# A minibinder against a Blochmannia sulfurtransferase

The starting design is a 74-residue helical minibinder, and its target is a sulfurtransferase from Blochmannia. Every structure and binding outcome described here is computed, not measured.

Target sequence: MNQDKTNIITDLNGYLINTQDWNEKIAIKLAQSEGIILNSIHWKIIYFVRMFYQEYSMFPKIQTLINIIATQHNQKKGNSRYLIQLFPKKSVAQQIAKIAGLPKPKKCL

Starting design: SADDAIRAKIVKTADKAIKELKALIKALGGGSGTFWLKFDLRMAKKLRRLAVNGEGNPKADLRQLQRTIIVYTN

In silico complex, binder last:
């Protein structure tokens, strides 16, 4: 395990091992490994999910994230299609959790 | 101190976020689709209280508040 403060230390599946190390620079690097360039809506979702997990130790419902997008981009973009555009890999929840420095979601889907 | 300056900015940023979140909740009628707005409102109030009390992690808390502020499109 690398102890260099410039290295990102993740498990074999790409999840940040020490959540206390998370900051925006690390989030950008984790997003790059997922093929994502973070924009303001990405950041809103990331911080919402981190805050929600701090309160409930749970990942929020996908519909909640869709509702955030609808408010940010008007209702035309408030559907799962635009969420997939933001986080395009097969598990949106897992992709968000990786970038947000949170544990792998234990719930299916 | 530097942390005190950041805490002052947290209070100002939180007040802006609280005002905007309350207005949006009212405009949308407070239905089930506004859960995330009510959650963000509660968290903005929490971060404001922490800053007033000299608590929390000021740099991280300020960034979290800045990301809470909503850029609206109609």
């Amino acid at each position: 395990m690398n102890q260099d403060k410039t290295n990102i230390i993740t498990d074999l599946n790409g999840y940040l091992i020490n959540t206390q190390d998370w900051n925006e620079k690390i989030a950008i690097k984790l997003a790059q490994s997922e093929g994502i360039i973070l924009n303001s809506i990405h950041w809103k979702i990331i911080y919402f999910v981190r805050m929600f997990y701090q309160e409930y130790s749970m990942f929020p419902k996908i519909q909640t994230l869709i509702n955030i997008i609808a408010t940010q981009h008007n209702q035309k973009k408030g559907n799962s299609r635009y969420l997939i555009q933001l986080f395009p890999k097969k598990s949106v929840a897992q992709q968000i959790a990786k970038i947000a420095g949170l544990p792998k979601p234990k719930k299916c889907l | 101190s530097a942390d005190d300056a950041i805490r002052a900015k947290i209070v100002k940023t939180a007040d802006k976020a609280i005002k905007e979140l309350k207005a949006l909740i009212k405009a949308l009628g407070g239905g089930s689709g506004t859960f995330w707005l009510k959650f963000d409102l509660r968290m903005a109030k929490k971060l404001r209280r922490l800053a007033v009390n000299g608590e929390g992690n000021p740099k991280a808390d300020l960034r979290q508040l800045q990301r809470t502020i909503i850029v609206y499109t109609n």

The binder sits mainly against target helices. Its second helix lays Phe35, Trp36, Phe39 and Met43 on a largely nonpolar patch around target Phe48, Met51 and Phe52, with Asp40 and Lys46 forming salt bridges to target Lys44 and Glu55. From its third helix, Arg63 and Arg67 reach target Glu24 and Tyr47.

Each mutant is compared with the reference, the best design so far, and its replacements are kept only if it becomes the new reference.

## The third helix and the interface edges

What follows from changing glutamine 64 to glutamate and asparagine 74 to histidine? Gln64 rests against target Tyr47 and Met51, while the binder's Asn74 has no lasting contact.

Prediction: The pair is expected to reduce affinity. Glu64 keeps the same neighbours and His74 finds no partner. A charge beside nonpolar groups may be costly, but the two effects cannot be separated.

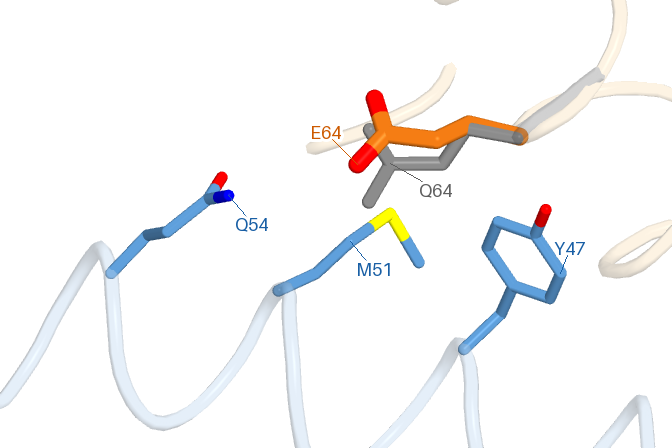
Glutamine 64 to glutamate near target Tyr47, Met51 and Gln54, with the old side chain gray, the new one orange and target residues blue. In every panel, a dashed line is a polar contact in that particular model; the text goes by what most predictions agree on, which may be fewer bonds.

How does the binder fare with leucine 28 to arginine and threonine 73 to glutamate? Neither original residue, in the first helix and the tail respectively, steadily touches the target.

Prediction: Affinity increases, and this mutant becomes the reference. Arg28 hydrogen-bonds to target Thr71, and Glu73 pairs backbone to backbone with target Gln72. Either new link could contribute.

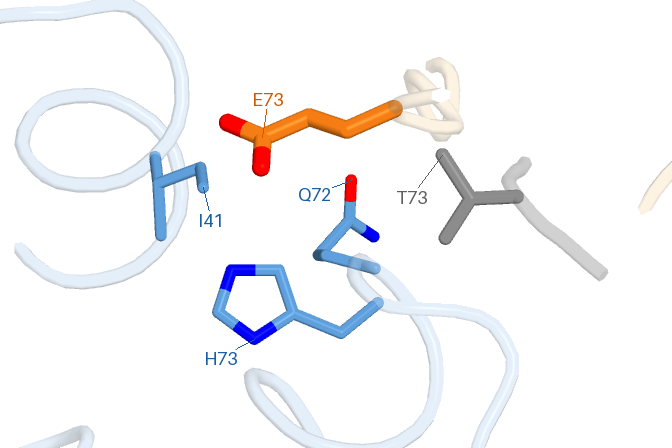
Threonine 73 to glutamate near target Ile41, Gln72 and His73, with the old binder laid onto the new pose.

What about arginine 67 to glutamine with glutamate 73 to threonine? Arg67 forms a salt bridge with target Glu24 and lies against target Trp43 and Tyr47; Glu73 has its backbone bond to target Gln72.

Prediction: The modelled interaction gets much weaker, with no reliable placement of the binder. Glutamine cannot supply a salt bridge, a plausible cause, though this pair alone cannot establish it.

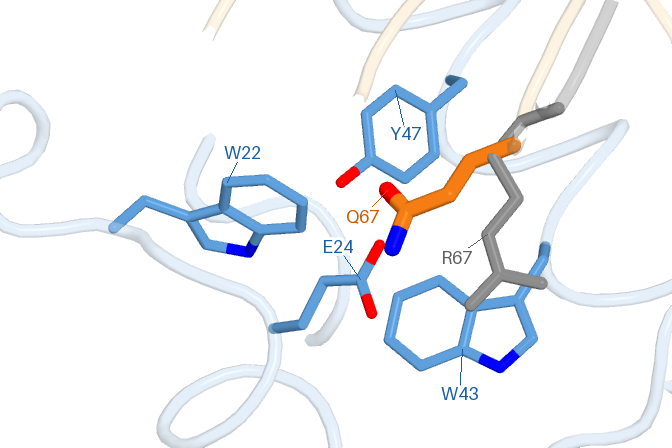
Arginine 67 to glutamine near target Glu24, Trp43 and Tyr47, overlaid on the earlier pose.

What happens with leucine 47 to valine and valine 71 to asparagine? Leu47 contacts target Met51, and Val71 makes a backbone hydrogen bond to target Gln72.

Prediction: Affinity decreases sharply and the binder shifts. Val47 loses contact, Asn71 meets target Lys44, and Arg28 loses its hydrogen bond. The binder's Phe35 trades target Phe52 and Thr64 for Phe48 and Ile68. The original residues may together help hold the binder in register.

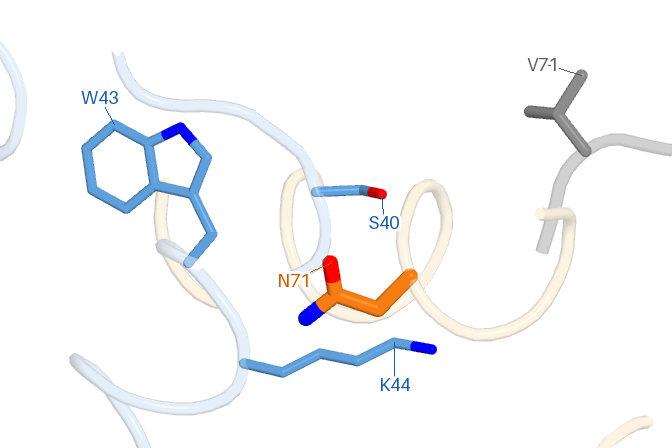
Valine 71 to asparagine near target Ser40, Trp43 and Lys44, with the old binder laid onto the new pose.

What is the effect of arginine 63 to tyrosine with isoleucine 70 to histidine? Arg63 pairs with target Glu24 and leans on target Tyr47, while Ile70 grazes target Gln72.

Prediction: These replacements are expected to reduce affinity greatly, and the binder's position becomes uncertain. Losing a positive charge beside target Glu24 may be responsible, although His70 could also matter.

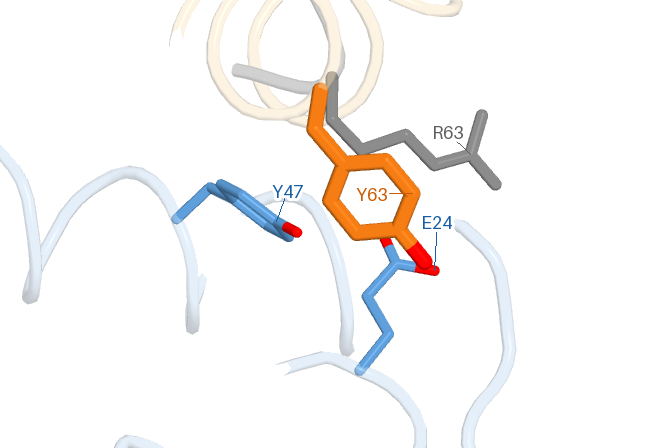
Arginine 63 to tyrosine near target Glu24 and Tyr47, overlaid on the earlier pose.

And isoleucine 70 to valine alone? Here the only residue changed is the one brushing target Gln72.

Prediction: Affinity is essentially unchanged, and the reference stays. Valine makes the same glancing contact, so isoleucine's extra carbon seems to add little.

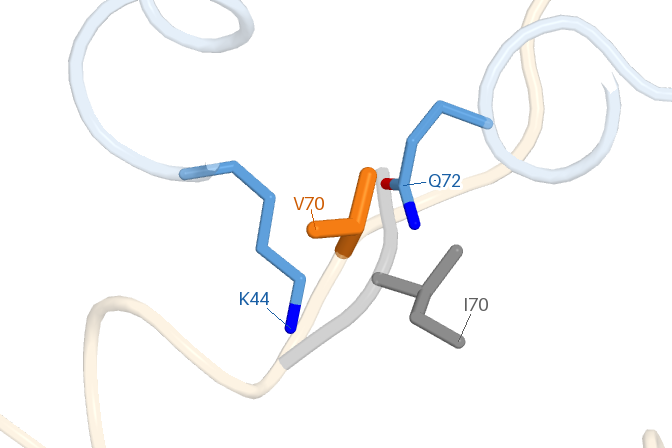
Isoleucine 70 to valine near target Lys44 and Gln72.

## Around target Met51 and the binder's tail

What comes of methionine 43 to arginine and glutamine 64 to methionine? Met43 lies against target Met51 and Glu55. In the reference, Gln64 contacts target Tyr47 and Met51 and hydrogen-bonds to the Tyr47 backbone.

Prediction: The modelled interaction gets far weaker. Arg43 retains only target Met51, Met64 still packs but cannot make the side-chain hydrogen bond, and the binder's Lys46 loses its salt bridge to target Glu55. Both replacements may disturb the fit around Met51.

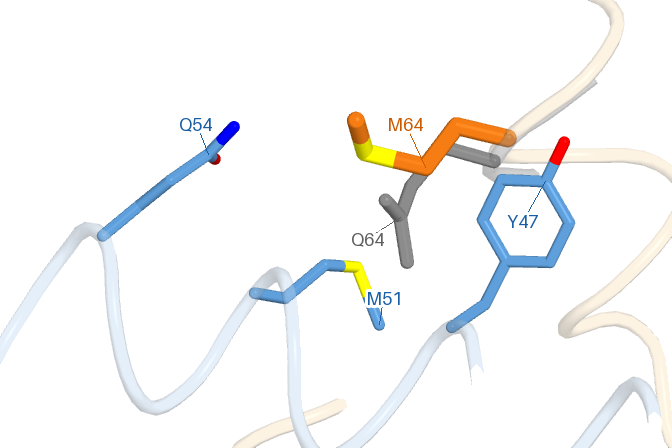
Glutamine 64 to methionine near target Tyr47, Met51 and Gln54.

What does glutamate 73 to threonine do by itself? Glu73 holds target Gln72 through its backbone.

Prediction: This replacement is expected to enhance affinity, and the mutant becomes the reference. Thr73 keeps that bond, adds hydrogen bonds to the target's Gln72 backbone and His73, and nestles against target Ile41. Arg28 also reaches the backbone of target Gln75. Threonine's hydroxyl and methyl groups seem to suit this mixed surface.

Restoring threonine implies that Arg28 drove the earlier gain, and that Gln67 caused the loss when paired with Thr73.

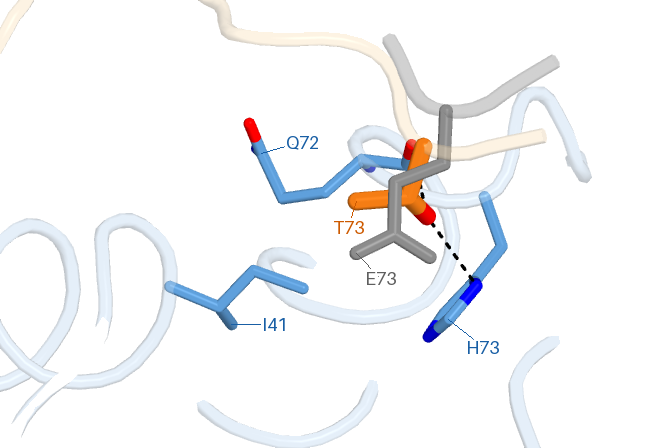
Glutamate 73 to threonine near target Ile41, Gln72 and His73.

How do leucine 47 to phenylalanine and arginine 67 to aspartate fare? Leu47 now only skims target Met51. Arg67 contacts target Glu24, Trp43 and Tyr47, with a backbone hydrogen bond to target Lys44.

Prediction: Affinity decreases steeply, and no dependable pose emerges. Aspartate would put a negative charge near target Glu24, probably repelling it; the bulk of Phe47 may add to the cost.

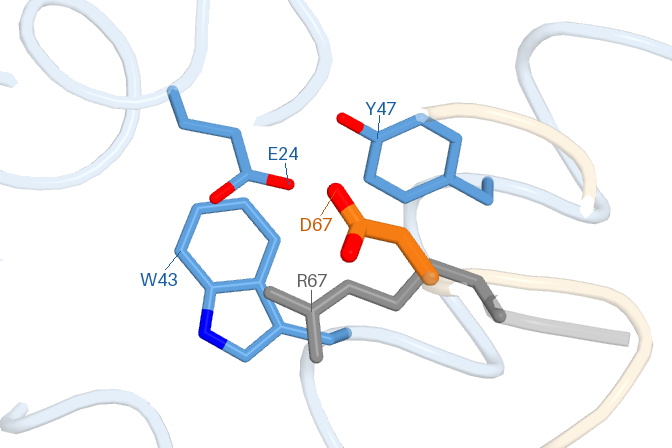
Arginine 67 to aspartate near target Glu24, Trp43 and Tyr47, overlaid on the earlier pose.

What if the sole replacement is methionine 43 to valine? Met43 spans target Met51 and Glu55.

Prediction: The modelled interaction gets weaker. Valine reaches only Met51, and the salt bridge from binder Lys46 to target Glu55 disappears, as it did in the Arg43 mutant. Methionine's flexible, uncharged chain may fill this space better than a short branched or long charged one.

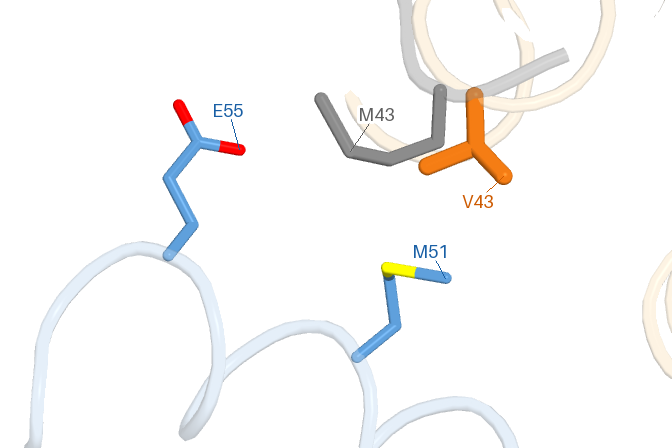
Methionine 43 to valine near target Met51 and Glu55.

What results from glutamine 64 to leucine with arginine 67 to tryptophan? Both original residues touch target Tyr47, with Gln64 bonding to its backbone and Arg67 also pairing with target Glu24.

Prediction: A large drop in affinity is expected, and the binder cannot be placed with confidence. The new side chains can make neither polar link, and added hydrophobic bulk apparently does not compensate.

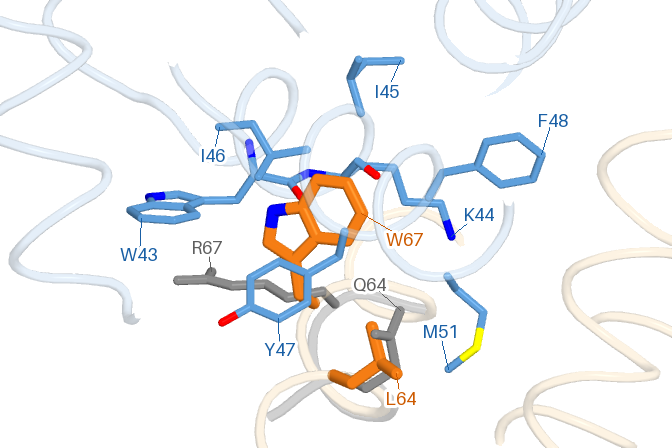
Arginine 67 to tryptophan and glutamine 64 to leucine near target Trp43, Lys44, Tyr47 and Met51, overlaid on the earlier pose.

## The aromatic patch

How does the design respond to isoleucine 6 to threonine and tryptophan 36 to tyrosine? Ile6 has no steady target contact, whereas Trp36 touches target Lys44, Phe48, Asn67, Ile68 and Thr71.

Prediction: Affinity decreases markedly. Tyr36 gains a hydrogen bond to target Thr71 but loses target Lys44, and binder Arg28 and Gln64 each lose a hydrogen bond. The smaller ring may fill the site less well. Thr6 stays out of contact but could affect the binder's fold.

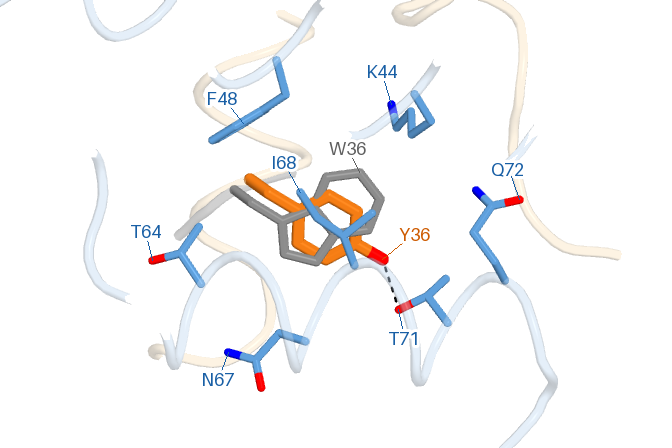
Tryptophan 36 to tyrosine among target Lys44, Phe48, Asn67, Ile68 and Thr71.

What about serine 32 to aspartate with phenylalanine 35 to leucine? Ser32 lacks a stable partner, and Phe35 rests on target Phe52 and Thr64.

Prediction: The modelled interaction gets much weaker. Neither new residue holds a target contact, and binder Lys46 again loses its salt bridge. Leucine probably falls short of the surface the ring covers, though Asp32 may share responsibility.

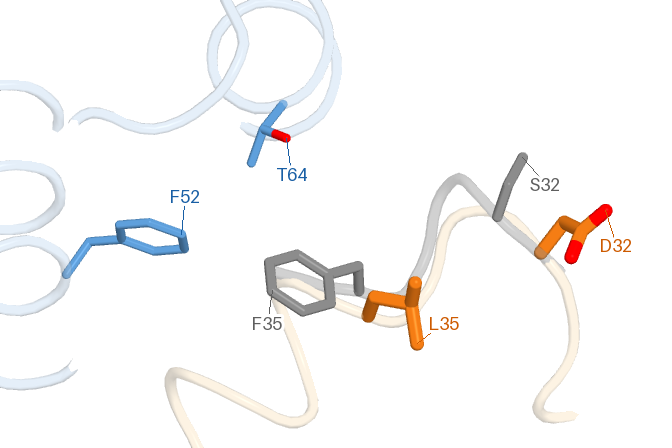
Phenylalanine 35 to leucine and serine 32 to aspartate, with target Phe52 and Thr64.

## Around target Thr71 and Gln72

What does leucine 24 to phenylalanine do? The binder's Leu24 makes only marginal contact with target Thr71.

Prediction: It is expected to reduce affinity substantially. The ring adds no contact, while Arg28, one helical turn away, loses both hydrogen bonds. The extra bulk may displace that arginine.

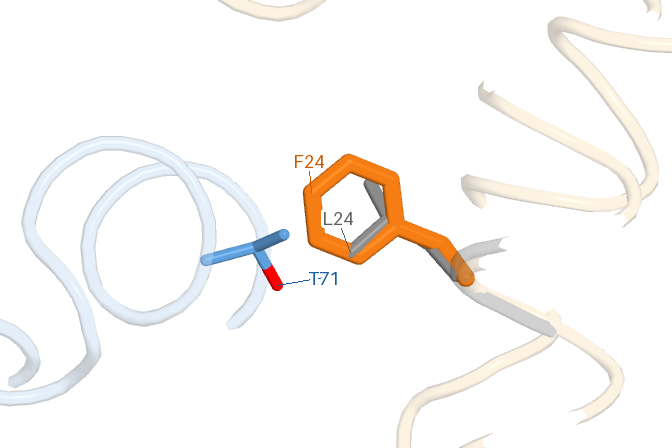
Leucine 24 to phenylalanine near target Thr71.

What follows from threonine 68 to aspartate? The binder's Thr68 makes a backbone hydrogen bond to target Lys44.

Prediction: Affinity decreases greatly, and the binder adopts a different pose. Asp68 forms a salt bridge with target Lys44 and a hydrogen bond to target Gln72. These contacts do not explain the loss, but they belong to another arrangement that may fit less well overall.

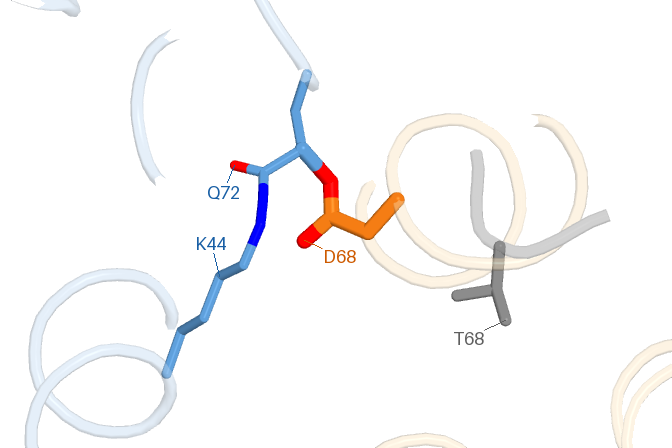
Threonine 68 to aspartate near target Lys44 and Gln72, with the old binder laid onto the new pose.

What happens with arginine 28 to glutamine? Arg28 lies against target Thr71 and hydrogen-bonds to it and to the backbone of target Gln75.

Prediction: The modelled interaction gets weaker. Glutamine just grazes Thr71 and makes neither bond, suggesting that this position needs arginine's reach and multiple hydrogen-bond donors.

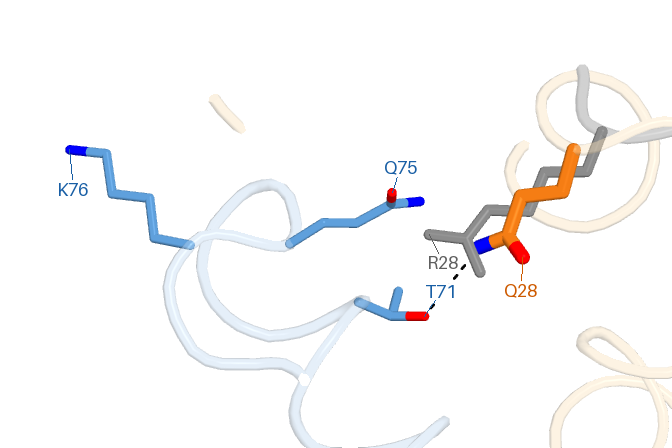
Arginine 28 to glutamine near target Thr71, Gln75 and Lys76.

## What this target wants

The best design differs from the start only by leucine 28 to arginine, since position 73 returns to threonine. Its interface is modelled with confidence, and its predicted affinity is higher than the starting design's.

Final design: SADDAIRAKIVKTADKAIKELKALIKARGGGSGTFWLKFDLRMAKKLRRLAVNGEGNPKADLRQLQRTIIVYTN

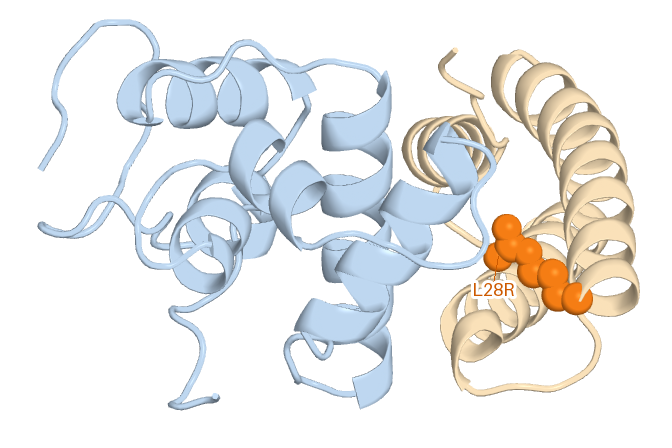
The final complex, with the target pale blue, the binder pale orange and the side chain that differs from the start as orange spheres.

The predictions favor a nonpolar centre on the binder: large aromatics at 35, 36 and 39, and methionine at 43, covering the patch around target Phe48, Met51 and Phe52. Around it, they favor arginines at 63 and 67 facing target Glu24, glutamine at 64 bonding to the target's Tyr47 backbone, and arginine at 28 reaching target Thr71 and Gln75. Threonine suits binder positions 68 and 73, while 70 accepts isoleucine or valine.

Support is most direct at binder positions 24, 28, 43, 68, 70 and 73, each changed alone. Phe39 and the salt-bridging Asp40 and Lys46 are supported only by their modelled contacts, and the other preferences rest on paired replacements.

The predictions argue against shrinking the central side chains, removing positive charge near target Glu24, or placing a bulky ring at binder position 24 or aspartate at 68. They favor new polar contacts that preserve the existing fit.